Editing an antibody Fv against bacterial GDP-mannose pyrophosphatase

The target, bacterial GDP-mannose pyrophosphatase: MSDCRVFQVRRDWSVNPLTNLEHDFYCIEAPDWINIIPLTANEEVVMIEQYRHGIEEVTLEIPGGMVDRNETPKEAAPREMFEETGYRAARIVQLGKTRPNPAIQNNWIHTFLARDVRFESEPVFDGTEQTIVRLVPLAQVPALIANGTITHSLVVVAFHWLSLYKEGLIPVS

The starting Fv, numbered sequentially along each chain: VH: QVQLKQSDAELVKPGASVKISCKASGYTFTRYFIHWVKQKPEQGLDWIGYILPGNGITKYNEKFKDKVTLTADKSSSTASMHLNSLTSEDSAVYFCKRELAEFYYWGQGTTLTVSS VL: DILMTQSHKFMSTSVGDRVSITCKASQDVSAFLAWYQQKPGRSPKVLIYSAISRATGVPDRFTGSGSGTDFTLTISNVQSEDLTDYFCQQDYRYPFTFGVGTKLELK

Backbone model:
């Protein structure tokens, strides 16, 4: 499978800059991703339960998705949040970006925070995926990570970004 | 490069209907709401409603529910506002806009004049 | 409906002055407030979103303040191109509503 609608597989011939050795390997080309922590005025996280085909399980996650071709990550974040949860924010803050899997993927995931989010309407579904919205007190998230309720690595990383932000360690732009 | 280009000014008679269009470019038309706003110089601005082009979901300000019908054509990336039973009170400049979070994009406006 | 009130329809000022335009919401709108500038014959241009955040490309002489029900747009060092119309909008609850505007005029 080389073109799977949302990513492509390519073969690279490259040089390892640490060893100067040449080697081929396969790479997944994907658009950049986003996720976003939607935080209500009452310090609740607007999370989603979503079925993940790769593990055939329902997971507890935060909203996220792919950046469209003619779209910035900062535009995509509130769009995905609204589509998946029905919540809006007046503004968002970029917390940072990380590599989902630099061993085989060439993309970034950009993580955002939305404060004082407000419920607008039911989520917008395209008929292939359905999410269930859960309001989770932010204070409970560390326990949910520690006990294995939250298992998606990029969700765990997003809450680590939030911790750094709360400690004043992320430059505001 | 997000652009919203509206149709030309209209001069129409009372009792007629009119369609004002808004052609979108520079983004995925189906994934963002298009809002419509009415502006009269001395009465300010009124929010008319929105449409999500991807699935046709609409919401209307109650003031305009019986006056306005919002549609979208995915193939031409064009949102349209239909106004019926026109009176002089419908004379205004009408705007489409795409608005979410900190991103605001306005069309140039379409002047509608209802005159006998 | 949430009523947005701008107490002055007209305000007189001079180039170089500091002026403050107020907007009061009839209900709490949190930070869901935008300030617009509109020149004659043009579409509105957003200056401030989320009550306090300056939109891209807007000069730093424009600042927004307030939350909840009381909001202020402040223009420091007024320029001749600033002598036009300003209005607020809440996007907290449908129907979204606008202030009737404040026209800034040369004294």
């Amino acid at each position: 499978m080389s073109d799977c609608r949302v990513f492509q597989v390519r073969r690279d011939w490259s040089v390892n800059p640490l060893t100067n050795l040449e080697h081929d390997f396969y790479c997944i080309e994907a658009p950049d991703w986003i996720n976003i922590i939607p935080l209500t005025a009452n310090e609740e996280v607007v999370m989603i339960e979503q079925y993940r085909h790769g593990i055939e399980e329902v997971t507890l996650e935060i909203p996220g998705g792919m950046v469209d071709r003619n779209e910035t990550p900062k535009e995509a974040a509130p769009r995905e949040m609204f589509e998946e949860t029905g919540y809006r924010a007046a503004r968002i803050v970029q917390l940072g970006k990380t590599r989902p899997n630099p061993a085989i993927q060439n993309n970034w995931i950009h993580t955002f925070l939305a404060r004082d989010v407000r419920f607008e309407s039911e989520p917008v579904f395209d008929g292939t995926e359905q999410t269930i919205v859960r309001l989770v007190p932010l204070a409970q998230v560390p326990a949910l990570i520690a006990n294995g309720t939250i298992t998606h690595s990029l969700v765990v990383v997003a809450f680590h970004w939030l911790s750094l932000y709360k400690e004043g360690l992320i430059p505001v732009s | 490069q997000v652009q919203l280009k509206q149709s030309d000014a209209e001069l129409v008679k009372p009792g007629a209907s009119v369609k004002i269009s808004c052609k979108a470019s520079g983004y995925t038309f189906t994934r963002y709401f298009i809002h419509w706003v009415k502006q009269k110089p001395e009465q300010g601005l009124d929010w008319i409603g929105y449409i999500l082009p991807g699935n046709g979901i609409t919401k209307y300000n109650e003031k305009f529910k019986d006056k306005v019908t919002l549609t979208a054509d995915k193939s031409s990336s064009t949102a349209s506002m239909h106004l019926n039973s026109l009176t002089s009170e419908d004379s205004a400049v009408y705007f489409c806009k795409r608005e979410l979070a900190e991103f605001y994009y306005w069309g140039q406006g379409t002047t509608l004049t209802v005159s006998s | 409906d949430i009523l947005m009130t701008q107490s002055h329809k007209f305000m007189s000022t001079s180039v170089g002055d500091r002026v403050s335009i107020t907007c009061k919401a009839s209900q709490d709108v949190s930070a869901f407030l935008a300030w617009y500038q509109q020149k004659p014959g043009r579409s509105p241009k957003v200056l401030i979103y989320s009550a306090i955040s300056r939109a891209t490309g807007v000069p730093d002489r424009f600042t927004g303040s307030g939350s909840g029900t009381d909001f202020t747009l402040t223009i420091s060092n007024v320029q001749s191109e600033d002598l036009t119309d300003y209005f607020c909008q809440q996007d907290y609850r449908y129907p979204f509503t606008f202030g009737v505007g404040t026209k800034l005029e040369l004294k």

Every structure and every change in binding described here is a computed prediction, and none has been confirmed by measurement.

1. What is heavy-chain F103Y + light-chain Y49V likely to do to binding, given that Phe103 rests against target Lys74 and Glu75, and the framework residue Tyr49 against target Arg91? Likely diminish it, so the starting design remains the current lead. Tyr103 keeps the same partners, but Val49 has no lasting hold on the target. Valine may be too short to reach Arg91, though either edit could be responsible.

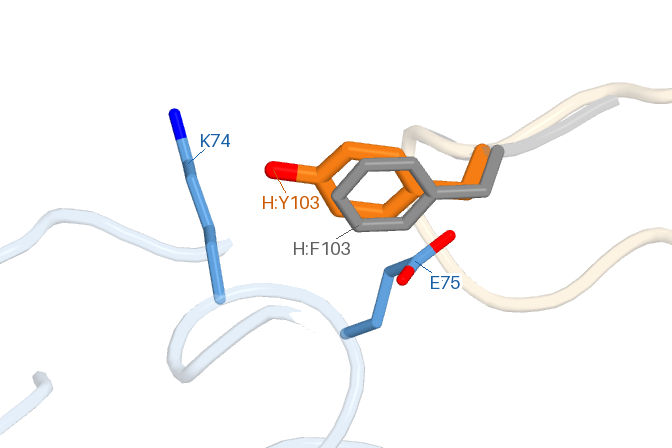
Heavy-chain F103Y beside target Lys74 and Glu75, with the old side chain gray, the new one orange and target residues blue. Dashes in these pictures mark polar contacts in a single prediction; a bond that most other predictions lack is treated as absent in the text.

2. Heavy-chain Arg31 in CDR-H1 forms salt bridges with target Asp68, Glu80 and Glu83, while light-chain Ser53 hydrogen-bonds to target Arg91. Is R31W + S53D a favourable change? No, it is predicted to be highly unfavourable, and the lead stays. The variant cannot be placed reliably on the target. A plausible cause is that neutral tryptophan cannot balance the acidic cluster.

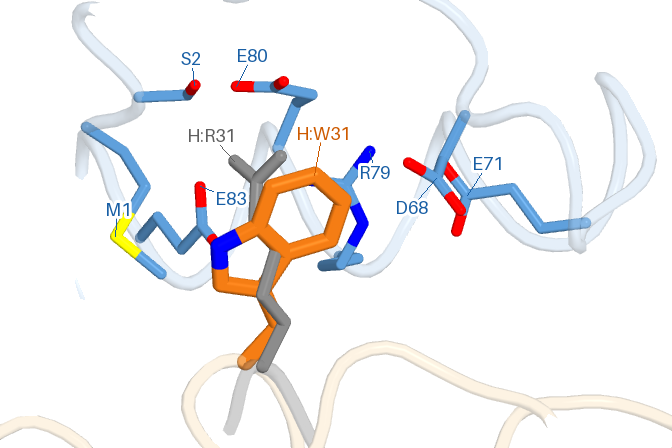
Heavy-chain R31W among target Asp68, Arg79, Glu80 and Glu83.

3. Heavy-chain Leu100 in CDR-H3 lies against target Pro78 and Arg79, and light-chain Ser50 in CDR-L2 against target Ala90 and Arg91. Does L100F + S50A hurt or help? Neither, by prediction, and the edits are not kept. Both new residues retain those contacts, although heavy-chain Tyr105 loses its hydrogen bond to target Glu75. Keeping one position hydrophobic and the other small appears tolerable.

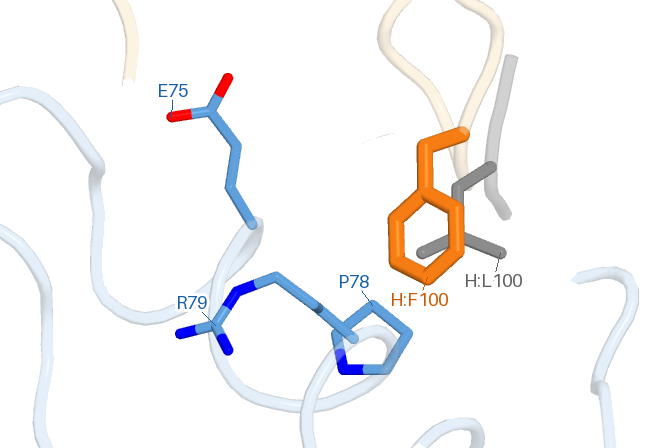
Heavy-chain L100F with target Glu75, Pro78 and Arg79.

4. Light-chain S50L + Y92F changes that same serine along with a CDR-L3 tyrosine that leans on target Arg118 and makes a backbone hydrogen bond with it. Is the effect on affinity positive, negative or null? Strongly negative, as computed, so the lead stands. No dependable binding geometry emerges. Phenylalanine could in principle keep the backbone bond, which casts suspicion on leucine crowding target Ala90 and Arg91.

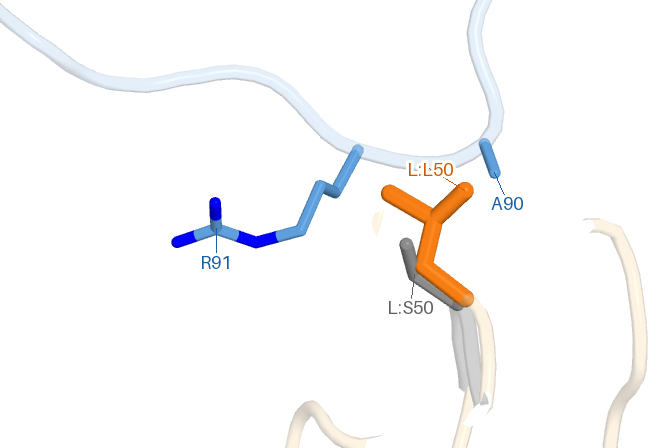
Light-chain S50L laid onto the earlier design's pose, beside target Ala90 and Arg91.

5. Heavy-chain Tyr32 in CDR-H1 hydrogen-bonds to target Glu71 and rests on target Arg79. Is Y32D + light-chain S50A, the latter beside target Ala90 and Arg91, likely to hurt the interaction? Yes, it is predicted to hurt badly, and the variant is dropped. Its position on the target is uncertain. Since S50A is tolerated in variant 3, Y32D is the likelier cause: it removes a ring and puts negative charge near target Glu71.

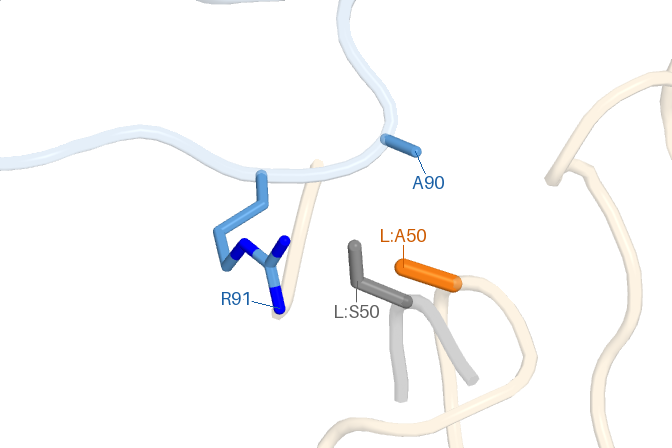
Light-chain S50A with target Ala90 and Arg91.

6. How does heavy-chain R31N + light-chain Y94I affect recognition, when Arg31 serves the target's acidic cluster and Tyr94 in CDR-L3 hydrogen-bonds to target Glu120? Predicted recognition suffers, and the lead is unchanged. Asn31 hydrogen-bonds to target Asp68 and still meets Arg79, but the salt bridges are gone. Ile94 touches target Glu120 without a hydrogen bond, which heavy-chain Tyr50 now supplies. The lost charge pairing probably matters.

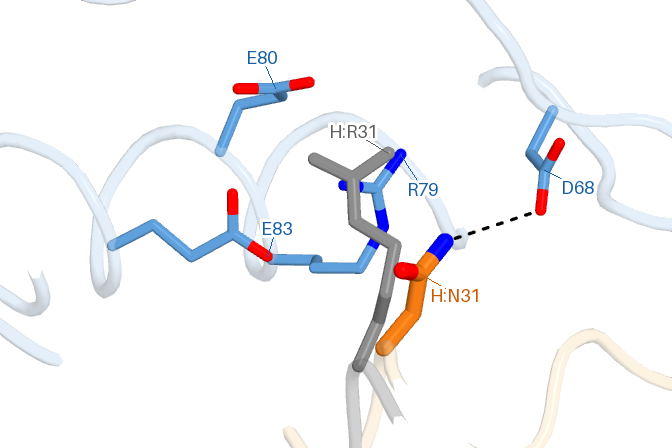
Heavy-chain R31N among target Asp68, Arg79, Glu80 and Glu83.

7. What is heavy-chain R31N + light-chain S50L likely to do, replacing both the arginine at the acidic cluster and the serine against target Ala90 and Arg91? It is expected to diminish binding sharply, and is discarded. There is no trustworthy complex to inspect. Both edits have appeared in poorer variants, consistent with lost charge at one site and excess bulk at the other.

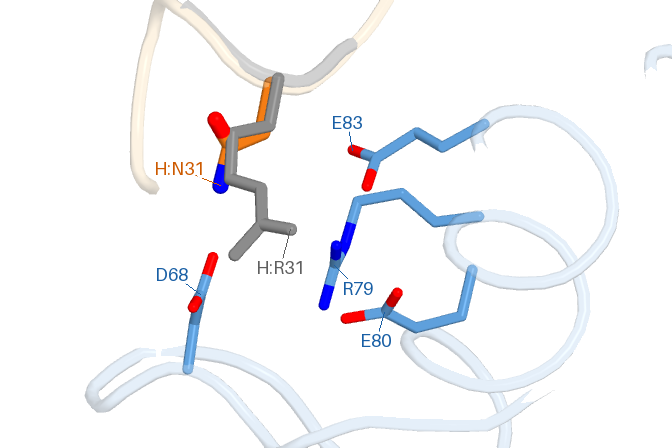
Heavy-chain R31N laid onto the earlier design's pose, among target Asp68, Arg79, Glu80 and Glu83.

8. Light-chain Phe32 in CDR-L1 spreads across target Arg88, Ala89, Ala90 and Arg118, while heavy-chain Phe103 covers target Lys74 and Glu75. Is heavy-chain F103S + light-chain F32L favourable? No, it is computed to be very unfavourable, so the lead holds. Ser103 makes no stable contact, and Leu32 reaches only target Ala90. Packing elsewhere loosens too, although heavy-chain Glu99 gains a salt bridge with target Arg88. The smaller side chains apparently cannot cover what the rings do.

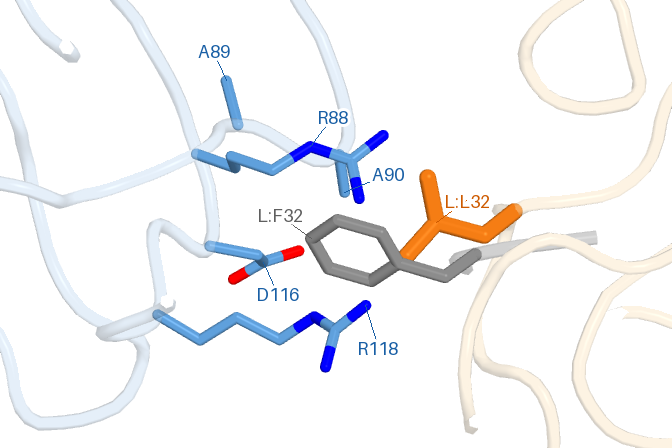
Light-chain F32L with target Arg88, Ala89, Ala90 and Arg118.

9. Heavy-chain Y32F + F103Y removes the hydroxyl that can bond to target Glu71 and adds one to the ring against target Lys74 and Glu75. Does it hurt or help? It hurts predicted binding greatly and is not kept. No convincing arrangement is found. The Tyr32 hydroxyl may be important, but F103Y also features in the poorer variant 1 and could share the blame.

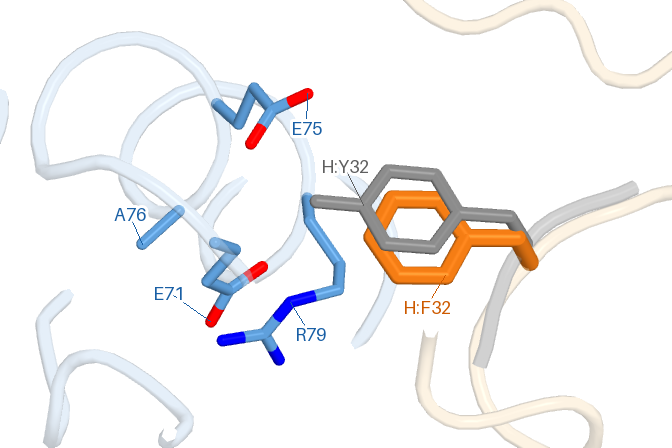
Heavy-chain Y32F with target Glu71, Glu75, Ala76 and Arg79.

10. Heavy-chain Thr28 in CDR-H1 hydrogen-bonds to target Asp68, and light-chain Tyr49 lies along target Arg91. Is the effect of T28S + Y49W on affinity positive, negative or null? The modelled effect is large and negative, leaving the lead in place. Ser28 only grazes Asp68. Trp49 still meets Arg91, but light-chain Ser50 exchanges its packing for a hydrogen bond to the backbone of target Ala90, suggesting that the larger ring disturbs its neighbour.

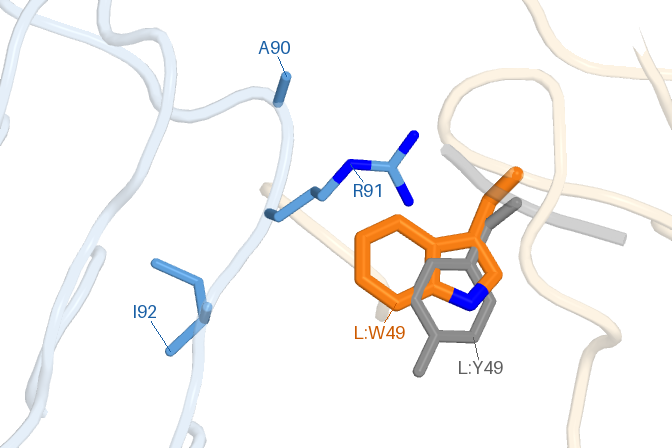
Light-chain Y49W beside target Ala90, Arg91 and Ile92.

11. Is heavy-chain Y27S + F33W likely to hurt, given that in CDR-H1 Tyr27 only brushes target Asn70 and Phe33 sits against target Phe82? Yes, severely, according to the prediction, and the variant is set aside. With no reliable structure, contacts cannot explain this. Tryptophan may be too large beside Phe82, or Tyr27 may support the loop's shape.

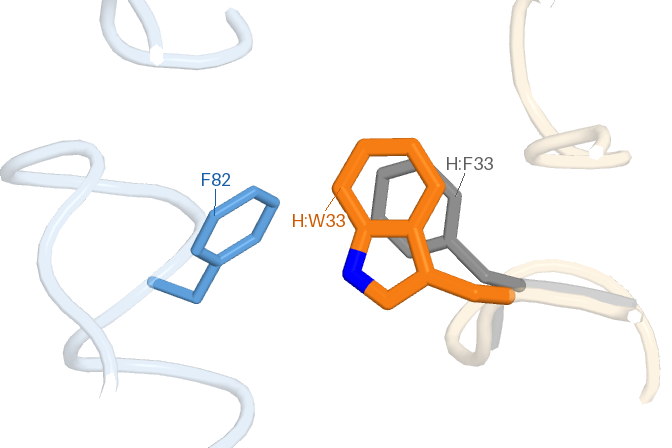
Heavy-chain F33W laid onto the earlier design's pose, beside target Phe82.

12. What does heavy-chain G26V + T28P mean for recognition, when Gly26 skims target Asn70 and Thr28 hydrogen-bonds to target Asp68? Predicted recognition improves, and this becomes the current lead. Val26 still hardly meets Asn70, while Pro28 gives up the hydrogen bond and settles against target Asp68 and Glu71. Removing a glycine and adding a proline may also stiffen CDR-H1 in a useful shape, though the two contributions cannot be separated.

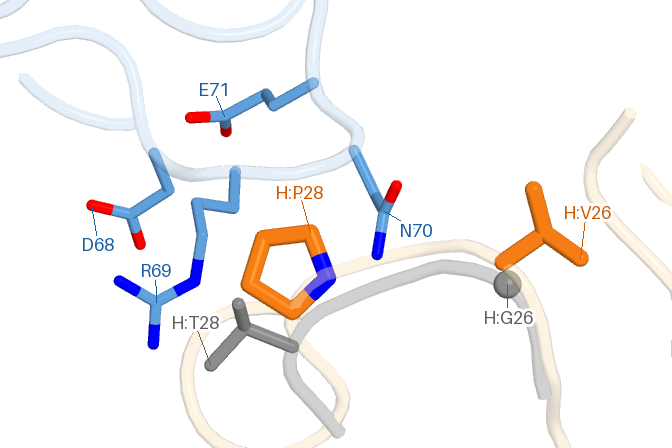
Heavy-chain G26V + T28P beside target Asp68, Arg69, Asn70 and Glu71.

13. Heavy-chain Tyr50 in CDR-H2 lies just within reach of target Glu120, and light-chain Tyr94 rests on and hydrogen-bonds to that same residue. Is Y50R + Y94K a favourable change? Yes, it is predicted to be favourable, and both edits join the current lead. Arg50 forms salt bridges with target Glu120 and Glu122, and Lys94 with Glu120. Positive charge seems to suit this acidic loop better than the neutral tyrosines do.

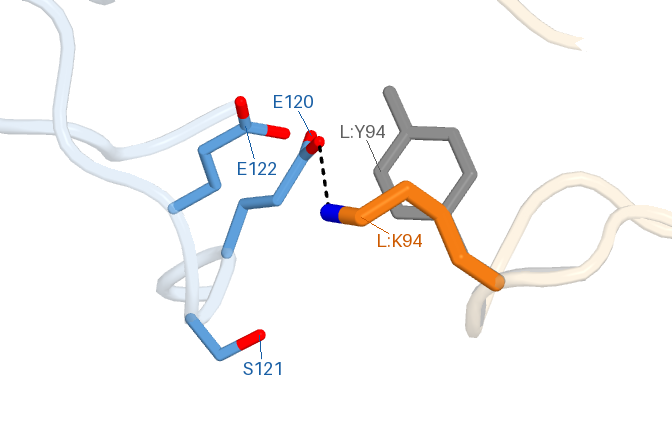
Light-chain Y94K with target Glu120, Ser121 and Glu122.

14. Heavy-chain Leu100 now touches target Pro78, Arg79 and Arg88, and light-chain Phe32 still spans target Arg88 to Ala90 and Arg118. Does L100R + F32I hurt or help? It hurts modelled binding a great deal, and neither edit is kept. The variant finds no clear placement. Arginine would face like charges, and isoleucine lacks the ring's flat surface, so both may contribute.

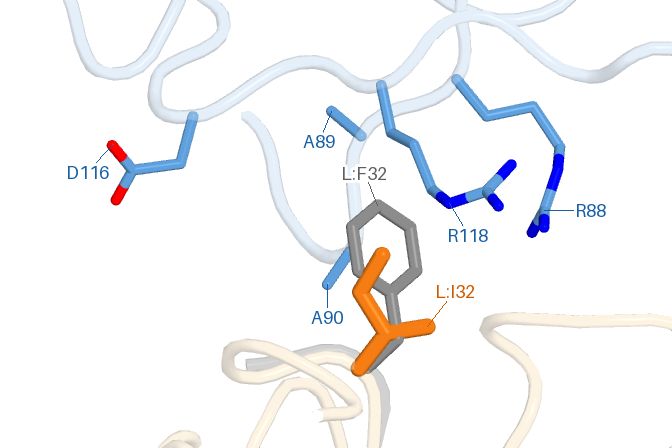
Light-chain F32I laid onto the earlier design's pose, with target Arg88, Ala89, Ala90 and Arg118.

15. Heavy-chain P28Y + light-chain F32L replaces the proline against target Asp68 and Glu71, along with that same broad-reaching phenylalanine. Is the effect on affinity positive, negative or null? Heavily negative, by prediction, so the lead stays. The complex is too uncertain to read. F32L loses packing in variant 8 and may do so here, while Tyr28 could undo any stiffening from proline.

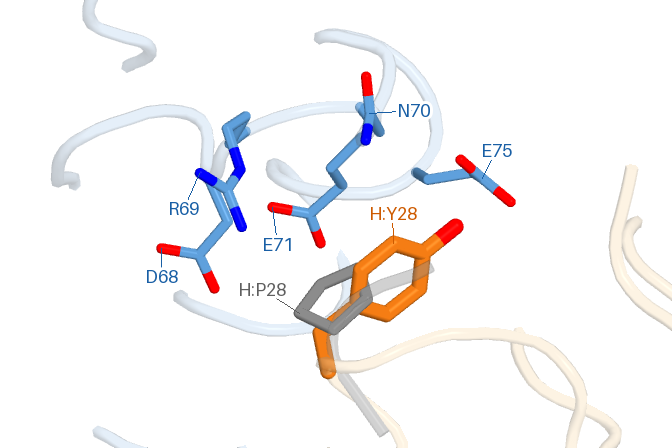
Heavy-chain P28Y near target Asp68, Asn70, Glu71 and Glu75.

16. How does light-chain A31N + R93F affect recognition, when Ala31 in CDR-L1 only brushes target Ala90 and Arg93 in CDR-L3 only brushes target Arg118? Computed recognition improves, making this the current lead. Asn31 lightly touches target Ala90 and Asp116, and Phe93 remains at the edge of Arg118. Elsewhere, heavy-chain Val26 closes onto target Asn70, and light-chain Ser53 regains a hydrogen bond to target Arg91. The edited residues' contacts explain little, though removing positive charge near Arg118 may help.

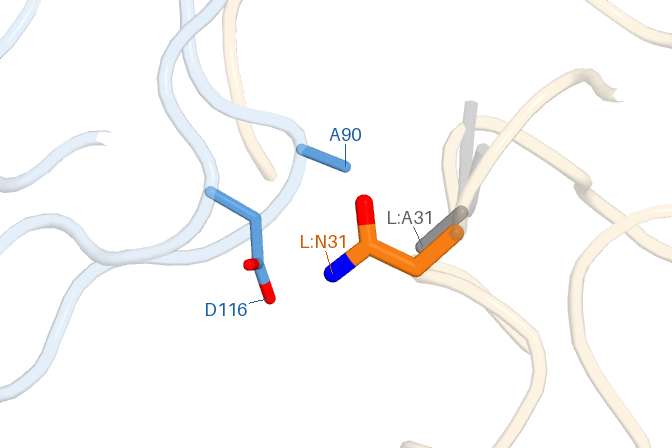
Light-chain A31N with target Ala90 and Asp116.

17. Heavy-chain Pro28 sits against target Asp68 and Glu71, while heavy-chain Tyr32 rests on target Glu71 and Arg79 and hydrogen-bonds to Glu71 and the backbone of Glu75. Is P28T + Y32Q likely to hurt the interaction? Yes, the predicted harm is large, and the lead is retained. No credible binding geometry remains. Threonine is workable in the starting design, so losing Tyr32 is the likelier main cause, in keeping with variants 5 and 9.

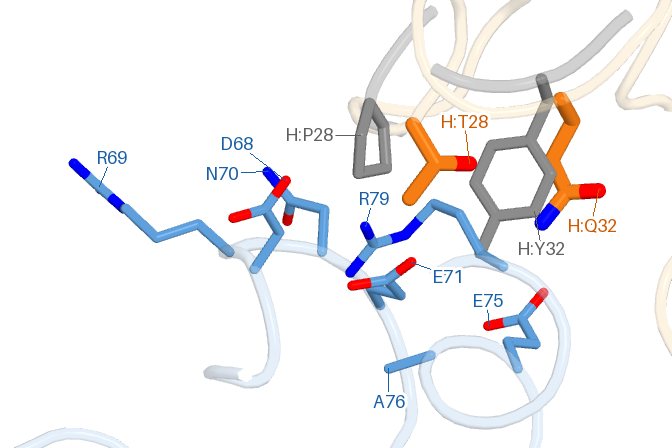
Heavy-chain P28T + Y32Q laid onto the earlier design's pose, with target Asp68, Glu71, Glu75 and Arg79.

The best design overall is variant 16, which carries heavy-chain G26V + T28P + Y50R and light-chain A31N + R93F + Y94K. It is predicted to bind far better than the starting design, and its interface is modelled with confidence.

Its sequence: VH: QVQLKQSDAELVKPGASVKISCKASVYPFTRYFIHWVKQKPEQGLDWIGRILPGNGITKYNEKFKDKVTLTADKSSSTASMHLNSLTSEDSAVYFCKRELAEFYYWGQGTTLTVSS VL: DILMTQSHKFMSTSVGDRVSITCKASQDVSNFLAWYQQKPGRSPKVLIYSAISRATGVPDRFTGSGSGTDFTLTISNVQSEDLTDYFCQQDYFKPFTFGVGTKLELK

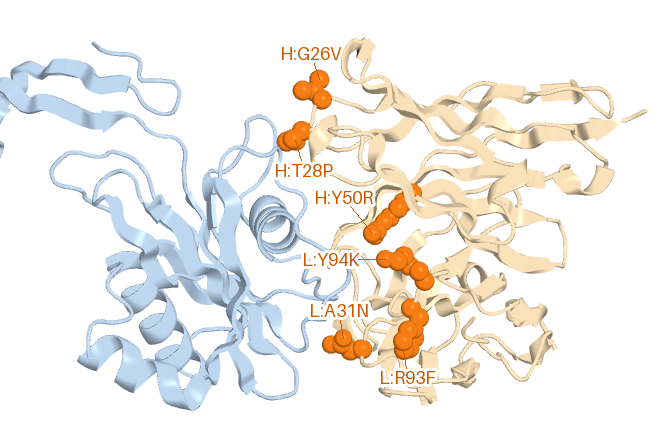
The whole final complex, with the target pale blue, the binder pale orange and side chains that differ from the start as orange spheres.

Against this target, the predictions favour positive side chains facing the acidic patches: heavy-chain Arg31 at target Asp68, Glu80 and Glu83, and heavy-chain Arg50 with light-chain Lys94 at target Glu120. Heavy-chain Arg98 and Glu102 pair with target Glu75 and Lys74 respectively, though no variant tests them.

They also favour keeping the aromatic contacts: heavy-chain Tyr32, hydroxyl included, at target Glu71 and Arg79; heavy-chain Phe33 at target Phe82; heavy-chain Phe103 at target Lys74 and Glu75; and light-chain Phe32 and Tyr49 along target Arg88 to Arg91. Heavy-chain position 100 suits a hydrophobic residue, and light-chain position 50 a small one. At the rim, the preferred pairs are heavy-chain Val26 with Pro28, and light-chain Asn31 with Phe93.

The changes to avoid are those found in variants with poorer predicted binding: neutralising heavy-chain Arg31, shrinking or enlarging those aromatic side chains, putting leucine at light-chain position 50, or placing arginine at heavy-chain position 100 among the target's own arginines. Because every variant pairs its edits, each preference for a single position remains an inference.